# Reshaping an antibody interface with ribosomal protein L33

The target is 50S ribosomal protein L33 from Nitrosopumilales.

Target sequence, possibly a single domain: MIIGNVDKDEKRKKFTLEIICSNCKAKVPGRMQTSEKYYGTTSFIKEVAYFKRNYLCGRCRDKKRIAKKRSPTKTTLDK

Starting antibody Fv, numbered sequentially along each chain: VH: DVQLQESGPSLVKPSQTLSLTCSVTGDSITSDYWSWIRKFPGNRLEYMGYVSEEGSTYYNPSLKSRISITRDTSKNQYYLDLNSVTTEDTATYYCANDFNDYWGQGTLVTVSA VL: DIVLTQSPATLSVTPGNSVSLSCRASQSVFPLLHWYQQKSHESPRLLIKFAKTLDSGIPSRFSGSGSGTDFTLSINSVETEDFGMYFCQQLYNPPDTFGGGTKLEIK

The predicted pose of the binder on its target:
Amino acid sequence: MIIGNVDKDEKRKKFTLEIICSNCKAKVPGRMQTSEKYYGTTSFIKEVAYFKRNYLCGRCRDKKRIAKKRSPTKTTLDK
Amino acid sequence: DVQLQESGPSLVKPSQTLSLTCSVTGDSITSDYWSWIRKFPGNRLEYMGYVSEEGSTYYNPSLKSRISITRDTSKNQYYLDLNSVTTEDTATYYCANDFNDYWGQGTLVTVSA
Amino acid sequence: DIVLTQSPATLSVTPGNSVSLSCRASQSVFPLLHWYQQKSHESPRLLIKFAKTLDSGIPSRFSGSGSGTDFTLSINSVETEDFGMYFCQQLYNPPDTFGGGTKLEIK
Repeated sequence: MIIGNVDKDEKRKKFTLEIICSNCKAKVPGRMQTSEKYYGTTSFIKEVAYFKRNYLCGRCRDKKRIAKKRSPTKTTLDK
Repeated sequence: DVQLQESGPSLVKPSQTLSLTCSVTGDSITSDYWSWIRKFPGNRLEYMGYVSEEGSTYYNPSLKSRISITRDTSKNQYYLDLNSVTTEDTATYYCANDFNDYWGQGTLVTVSA
Repeated sequence: DIVLTQSPATLSVTPGNSVSLSCRASQSVFPLLHWYQQKSHESPRLLIKFAKTLDSGIPSRFSGSGSGTDFTLSINSVETEDFGMYFCQQLYNPPDTFGGGTKLEIK
């Protein structure tokens, strides 16, 4: 998984995060990459914090997608 | 810029619900995450939970089922409800934003018979 | 939960001298660590965000260092207004946790 923008030929920095799904709390290994020049900047660290906070595993992303399909007409039922 | 102000009762009886309000000025509560943090006697700080920009919540497992964080976007306020309190819930309660750049001044809540 | 251990519990210092405060995490917290100052009857004041970044309006005599598990807050030439409590906070894994604090007091 990539944090920030990394150009095609730009040198990359690899790093590891512990990632916890924000919904089901499952722990997943996070093998991460970013550009070498972006790594360690304040913006990078803040972006990592937001990424970790908002992460949904594939299973929970699927549940959210399916739930949207089942409920898109909720407001029309109140008419 | 952004200002936060806690309000609510300073005294709550055991087994009751502690209810607090945080009033936010200088920004919309839909633009940030908003949290509750408490400080016990003896200088121990505990992160209680937050409400996100979209209204989703996170609660510290230590407070599981007892805590509720809600908001009213039209009043630009968010709320803490802590059920079934005991004397161990006596603390100064703070509201704060994302990454805790801004804090309210805190409100002491004493739980006593 | 990630445990943050602050040491020493109390630091006595004469104004003008420099000090270092330690915060150790029970596991890596990346640089997702904040430092706060709290004076009596006041709210916590953010000093250092993300281990090393000085918050706006904080005097340059404060600095932060470290990554992973070992973090240091340094105060170069302590001033009388610096006395009070200092806390670290990790934001890496929920729930966020705080250290037990270091009391900085006049010698």

All structures here are models, and the effects on binding are predicted from them rather than measured.

## Trial 1

The starting design is the first parent, meaning the best design so far. It receives heavy p.Tyr50Trp, heavy p.Asp98Thr and light p.Asn93Trp. Heavy Tyr50 rests against target Arg53, heavy Asp98 forms a salt bridge with that arginine and hydrogen-bonds to target Tyr50, and light Asn93 hydrogen-bonds to target Glu18 and Lys52.

With these replacements, interaction with the target is predicted to be strongly disfavoured, so the parent stays.

The pose moves. Heavy Trp50 still meets target Arg53, but heavy Thr98 only grazes it, and light Trp93 lies against target Glu18, Ile19, Ile20 and Lys27. Losing polar bonds while adding bulk may be the cause, though no single replacement can be blamed.

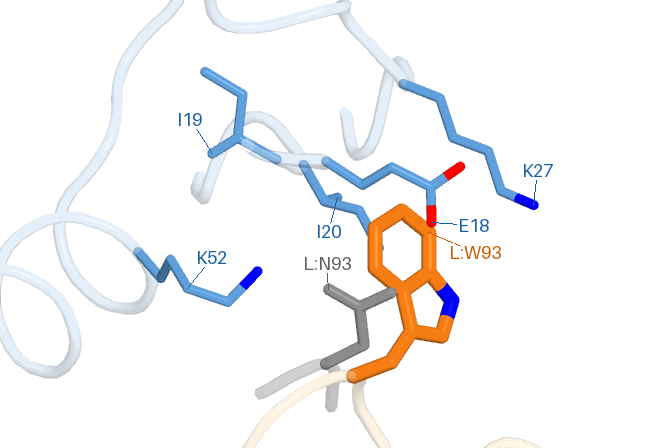
Light p.Asn93Trp, with the old side chain gray, the new one orange, and target Glu18, Ile19, Ile20, Lys27 and Lys52 blue. Dashes in these pictures mark polar contacts in a single prediction; some don't hold up in repeat predictions, and the text doesn't count them.

## Trial 2

Light p.Tyr92Glu replaces a residue that lies against target Glu18 and Lys52. It also hydrogen-bonds to the glutamate's backbone and, through its own backbone, to the lysine.

Think of this as a large predicted downgrade to binding. It is discarded.

The variant has no reliable pose. A negative charge might seem attractive beside a lysine, but it probably sacrifices the ring's packing and may repel target Glu18.

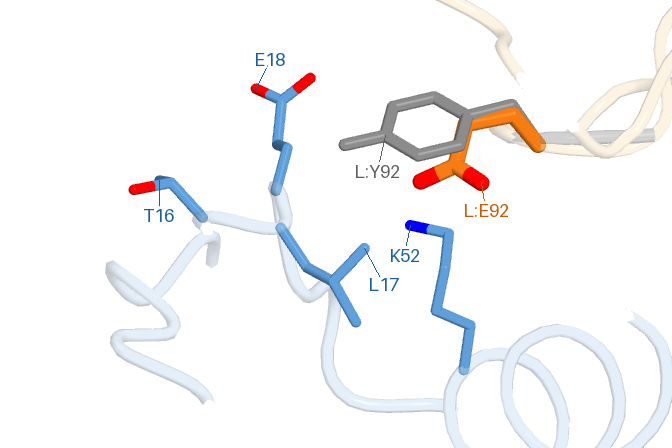
Light p.Tyr92Glu overlaid on the parent's pose, near target Glu18 and Lys52.

## Trial 3

Heavy p.Tyr58Phe removes a hydroxyl from a CDR-H2 residue with no consistent target contact.

As far as predicted binding goes, the replacement is about neutral, and the parent stays.

Heavy Phe58 just brushes target Lys25, while heavy Asp98 loses its packing against target Tyr50. The hydroxyl apparently matters little at this edge of the interface.

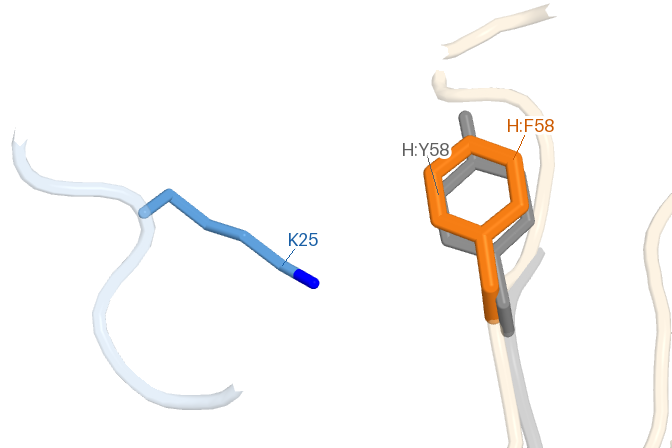
Heavy p.Tyr58Phe beside target Lys25.

## Trial 4

Light p.Tyr92Ala trims the CDR-L3 side chain that covers target Glu18 and Lys52 to a methyl group.

Placed in the parent, it shifts modelled binding very unfavourably and is dropped.

No dependable pose emerges. Alanine has no charge, so repulsion cannot explain both results at this position. The missing tyrosine side chain is the likelier shared cause.

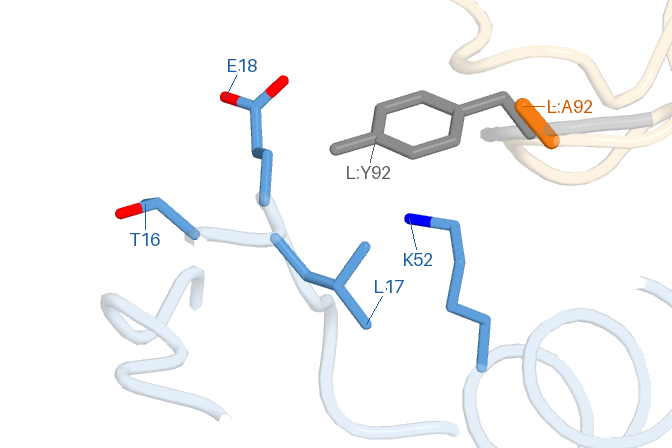
Light p.Tyr92Ala with target Thr16, Leu17, Glu18 and Lys52.

## Trial 5

Light p.Phe30Leu changes a CDR-L1 ring nestled among target Phe15, Leu17, Phe44 and Val48.

Flag this one as predicted to bind far more loosely than the parent, which stays.

The variant cannot be placed with confidence. Leucine is hydrophobic, but it is smaller and has no flat face, so it probably fills this partly aromatic patch poorly.

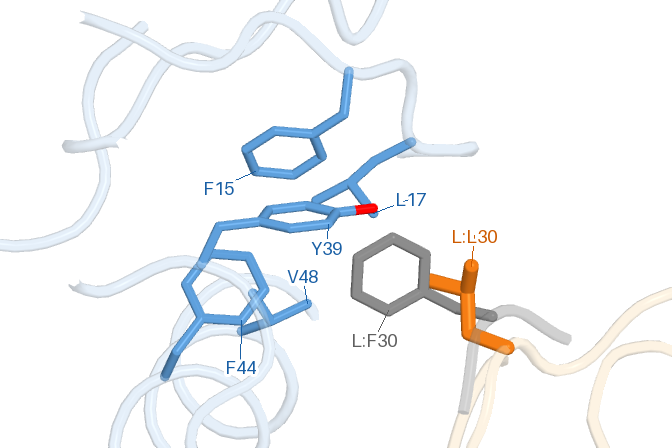
Light p.Phe30Leu among target Phe15, Leu17, Tyr39, Phe44 and Val48.

## Trial 6

Light p.Phe30Ile puts a beta-branched side chain in place of the same ring, which touches target Phe15, Leu17, Phe44 and Val48.

This binder is expected to hold the target far less avidly than the parent and is set aside.

Again the pose is uncertain. Two differently shaped aliphatic residues fare alike, suggesting that the patch needs phenylalanine's size or aromaticity as well as its hydrophobicity.

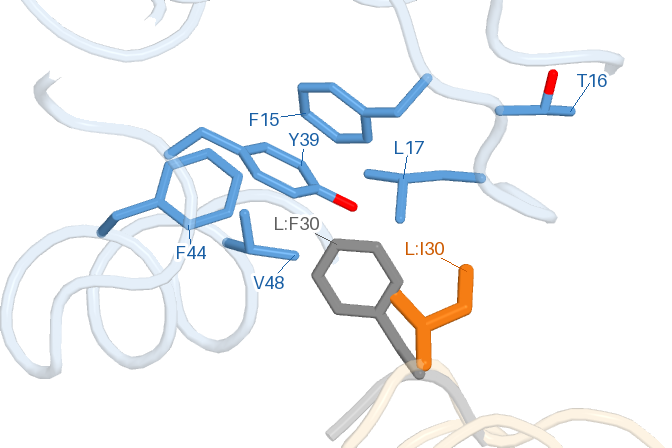
Light p.Phe30Ile overlaid on the parent's pose, near target Phe15, Leu17, Phe44 and Val48.

## Trial 7

Light p.Phe50Trp enlarges a CDR-L2 ring that rests on the helical target residues Thr42, Ile45 and Lys46.

With this replacement, interaction is predicted to be favoured, and the variant becomes the parent.

Light Trp50 keeps target Ile45 and Lys46 and exchanges Thr42 for Ala49. Heavy Phe99 also gains contact with target Arg53. The broader indole plausibly covers the helix better, since a small alanine leaves room for a large partner.

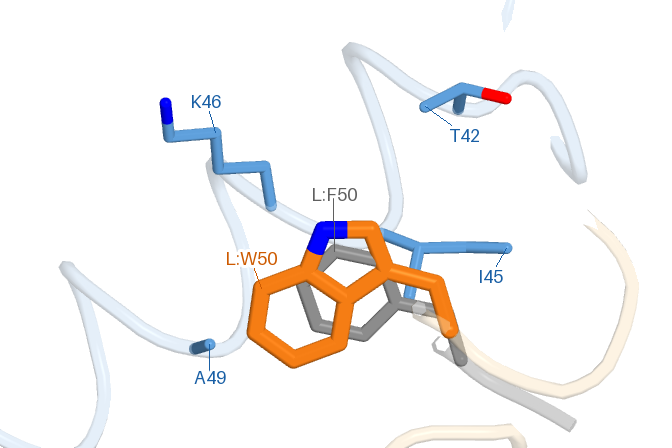
Light p.Phe50Trp with target Thr42, Ile45, Lys46 and Ala49.

## Trial 8

Light p.Leu32Pro alters a CDR-L1 residue that touches target Ala49 in the current parent.

Think of it as a severe downgrade to computed binding. It is not kept.

There is no trustworthy pose from which to read contacts. Proline restricts the backbone and lacks an amide hydrogen, so it may distort the loop that presents light Phe30.

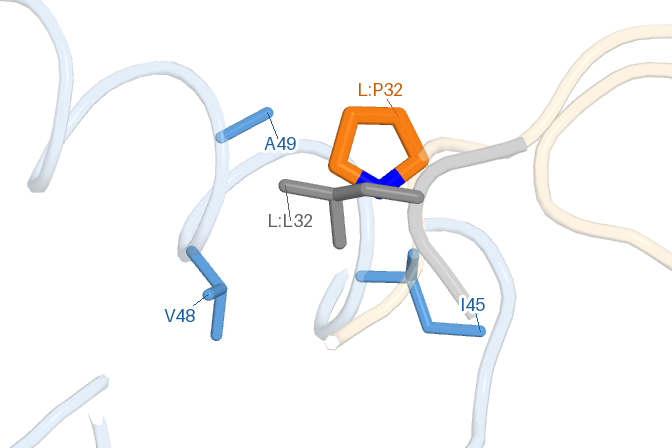
Light p.Leu32Pro overlaid on the parent's pose, with target Ile45, Val48 and Ala49.

## Trial 9

Light p.Pro31Met changes the neighbouring CDR-L1 residue, which sits against target Ile45.

For predicted binding, this replacement is beneficial, and it joins light Trp50 in the parent.

Methionine retains target Ile45 and reaches the target's loop residues Tyr39 and Gly40. Light Phe30 now meets that tyrosine too. A long, flexible, nonpolar side chain probably extends the hydrophobic patch to surface that proline cannot reach.

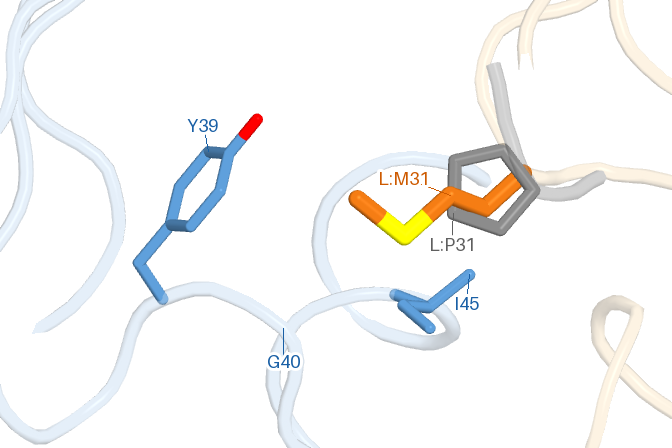
Light p.Pro31Met with target Tyr39, Gly40 and Ile45.

## Trial 10

Heavy p.Glu53Asp, heavy p.Asp101Gly and light p.Leu32Ile arrive together. The heavy residues, in CDR-H2 and CDR-H3, make no stable target contact, while light Leu32 touches target Ala49.

Placed in the parent, the set shifts predicted binding favourably, and all three are carried forward.

Light Ile32 touches target Val48 as well as Ala49. The new heavy residues still lack stable contacts, yet heavy Asp32 gains packing and a hydrogen bond with target Tyr50, and heavy Tyr33 settles against target Asn54. Meanwhile, heavy Asp98 loses its salt bridge to target Arg53, and heavy Phe99 leaves target Lys46. Better nonpolar fit or rearranged heavy loops could explain the gain, but the replacements' effects cannot be separated.

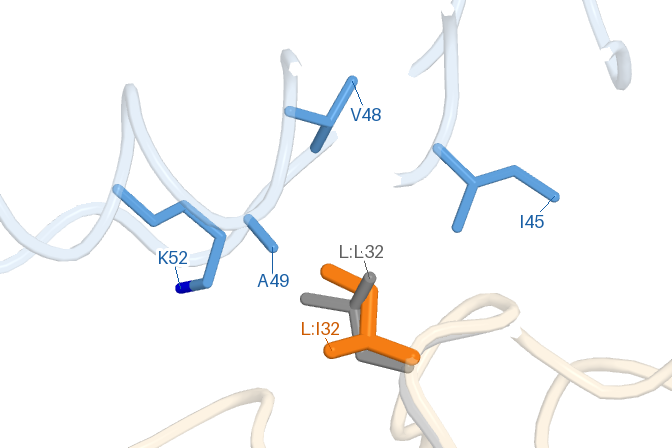
Light p.Leu32Ile with target Ile45, Val48, Ala49 and Lys52.

## Trial 11

Light p.Trp50Asn substitutes a small amide for the indole spanning target Ile45, Lys46 and Ala49.

Flag this variant as probably looser in the predictions. The parent stays.

Light Asn50 retains only target Ile45. Heavy Asn100 loses its hydrogen bond to target Lys46, and heavy Glu54 its salt bridge to target Lys64. Gains elsewhere, including a salt bridge from heavy Asp32 to target Lys46, apparently cannot make up for these losses and the reduced coverage of the helix.

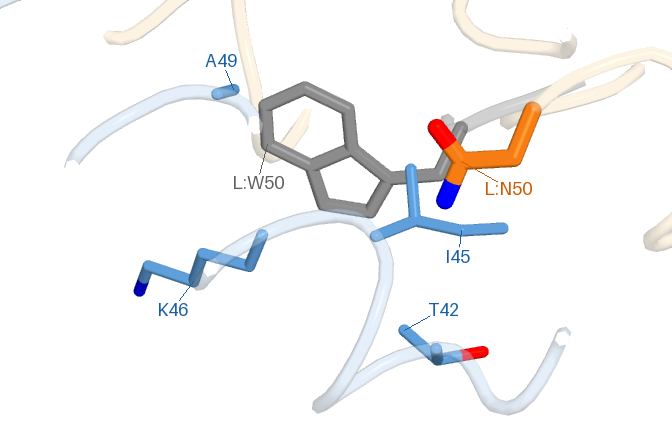
Light p.Trp50Asn with target Thr42, Ile45, Lys46 and Ala49.

## Trial 12

Heavy p.Asn100Pro accompanies two reversions, light p.Ile32Leu and light p.Trp50Phe. Heavy Asn100 hydrogen-bonds to target Lys46, and the light residues together cover target Ile45, Lys46, Val48 and Ala49.

This variant is expected to bind much less avidly than the parent and is discarded.

The binder shifts, and none of the new residues keeps a consistent target contact. Both restored residues touch the target in the starting design, so proline in CDR-H3 is a reasonable suspect, although this trial does not isolate it.

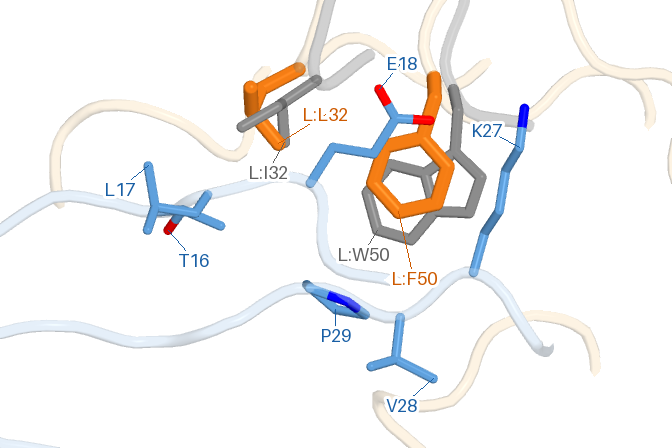
Light p.Trp50Phe and p.Ile32Leu, with the parent overlaid on the variant's pose and target Thr16, Leu17, Glu18, Lys27, Val28 and Pro29 drawn.

## Trial 13

Light p.Lys52Tyr replaces a CDR-L2 lysine that hydrogen-bonds to the backbone of target Gly40.

With this replacement, the modelled interaction is essentially unaffected, so the parent stays.

Light Tyr52 gives up that bond and leans on target Ile45 instead. The polar contact and the nonpolar one may be of similar value.

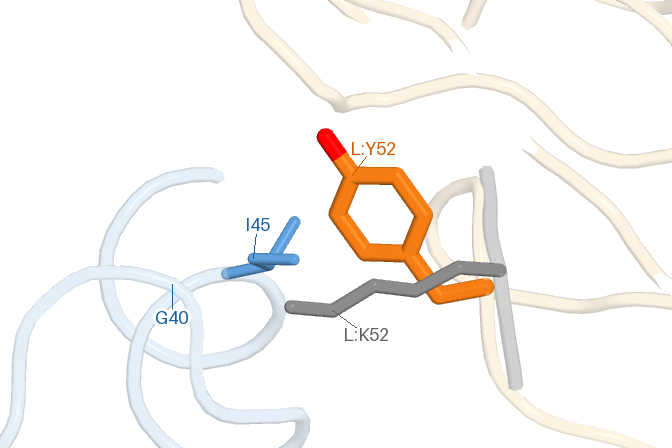
Light p.Lys52Tyr with target Gly40 and Ile45.

## Trial 14

Heavy p.Tyr33Thr, heavy p.Phe99Leu and light p.Tyr92Leu each replace an aromatic residue. Heavy Tyr33 contacts target Tyr50, Arg53 and Asn54, heavy Phe99 meets target Ala49, Tyr50 and Arg53, and light Tyr92 engages target Glu18 and Lys52.

Think of the combination as a predicted downgrade to binding. It is not adopted.

In a shifted pose, heavy Thr33 hydrogen-bonds to target Arg53, heavy Leu99 loses target Ala49, and light Leu92 touches only target Lys52. New hydrogen bonds form elsewhere, but heavy Asp32 and Glu54 lose their target partners. Smaller side chains probably cover the surface less well, though each one's share is unknown.

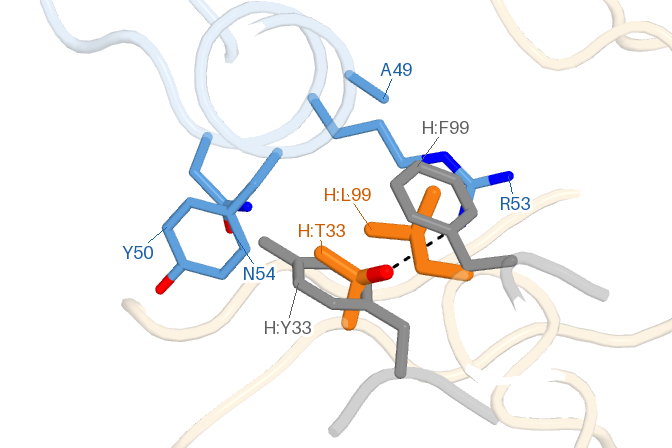
Heavy p.Phe99Leu and p.Tyr33Thr with target Ala49, Tyr50, Arg53 and Asn54.

## Trial 15

The light chain receives p.Met31Pro, p.Trp50Phe and p.Thr53Ile. Its Met31 touches target Tyr39, Gly40 and Ile45, its Trp50 covers target Ile45, Lys46 and Ala49, and its Thr53 hydrogen-bonds to target Thr42.

As far as computed binding goes, the set is highly detrimental, and the parent stays.

Light Pro31 reaches only target Ile45, while light Phe50 keeps the tryptophan's partners. Light Ile53 touches target Thr42 but has no hydroxyl to bond with it. Undoing two earlier gains probably contributes, so the cost of p.Thr53Ile itself is unclear.

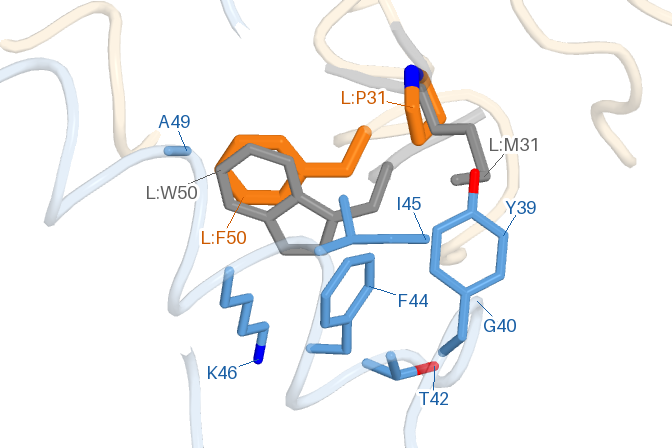
Light p.Trp50Phe and p.Met31Pro near target Tyr39, Gly40, Ile45, Lys46 and Ala49.

## Trial 16

Light p.Lys52Leu puts a nonpolar side chain in place of the lysine bonded to the backbone of target Gly40.

Placed in the parent, it leaves predicted binding about where it was and is not carried forward.

Light Leu52 has no lasting target contact, and light Met31 loses target Tyr39. With tyrosine and leucine both tolerated, the lysine's hydrogen bond appears dispensable.

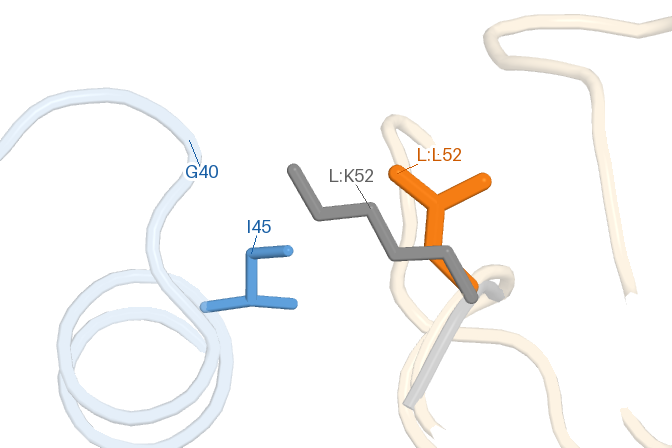
Light p.Lys52Leu with target Gly40 and Ile45.

## What the predictions favour

The best design comes from trial 10. It carries light p.Pro31Met, p.Leu32Ile and p.Phe50Trp with heavy p.Glu53Asp and p.Asp101Gly. Its interface is modelled with confidence, and its predicted binding is far better than the starting design's.

Final sequence: VH: DVQLQESGPSLVKPSQTLSLTCSVTGDSITSDYWSWIRKFPGNRLEYMGYVSDEGSTYYNPSLKSRISITRDTSKNQYYLDLNSVTTEDTATYYCANDFNGYWGQGTLVTVSA VL: DIVLTQSPATLSVTPGNSVSLSCRASQSVFMILHWYQQKSHESPRLLIKWAKTLDSGIPSRFSGSGSGTDFTLSINSVETEDFGMYFCQQLYNPPDTFGGGTKLEIK

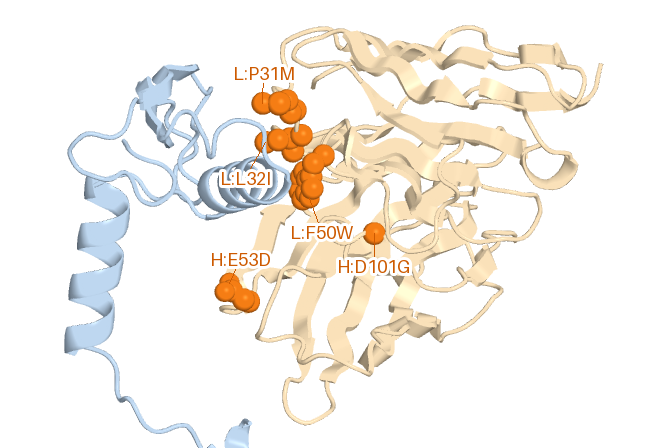
The final complex, with the target pale blue, the binder pale orange and the side chains that differ from the start as orange spheres.

The predictions favour broad nonpolar coverage of the target's helical face and the adjoining patch around Phe15 and Leu17. On the light chain, that means phenylalanine at 30, a long methionine at 31, a large tryptophan at 50, and tyrosine at 92 against target Glu18 and Lys52. Isoleucine fits at light 32, and heavy Tyr33 and Phe99 cover target Tyr50 and Arg53, though support for these comes only from combined replacements.

Polar contacts surround this core, including light Asn93 with target Glu18, light Thr53 with target Thr42, and heavy Asn100 with target Lys46. Their individual worth is untested, whereas light 52 and heavy 58 tolerate the replacements tried.

The predictions argue against shrinking the interface rings, even to other hydrophobic residues, and against proline at light 31, light 32 and possibly heavy 100.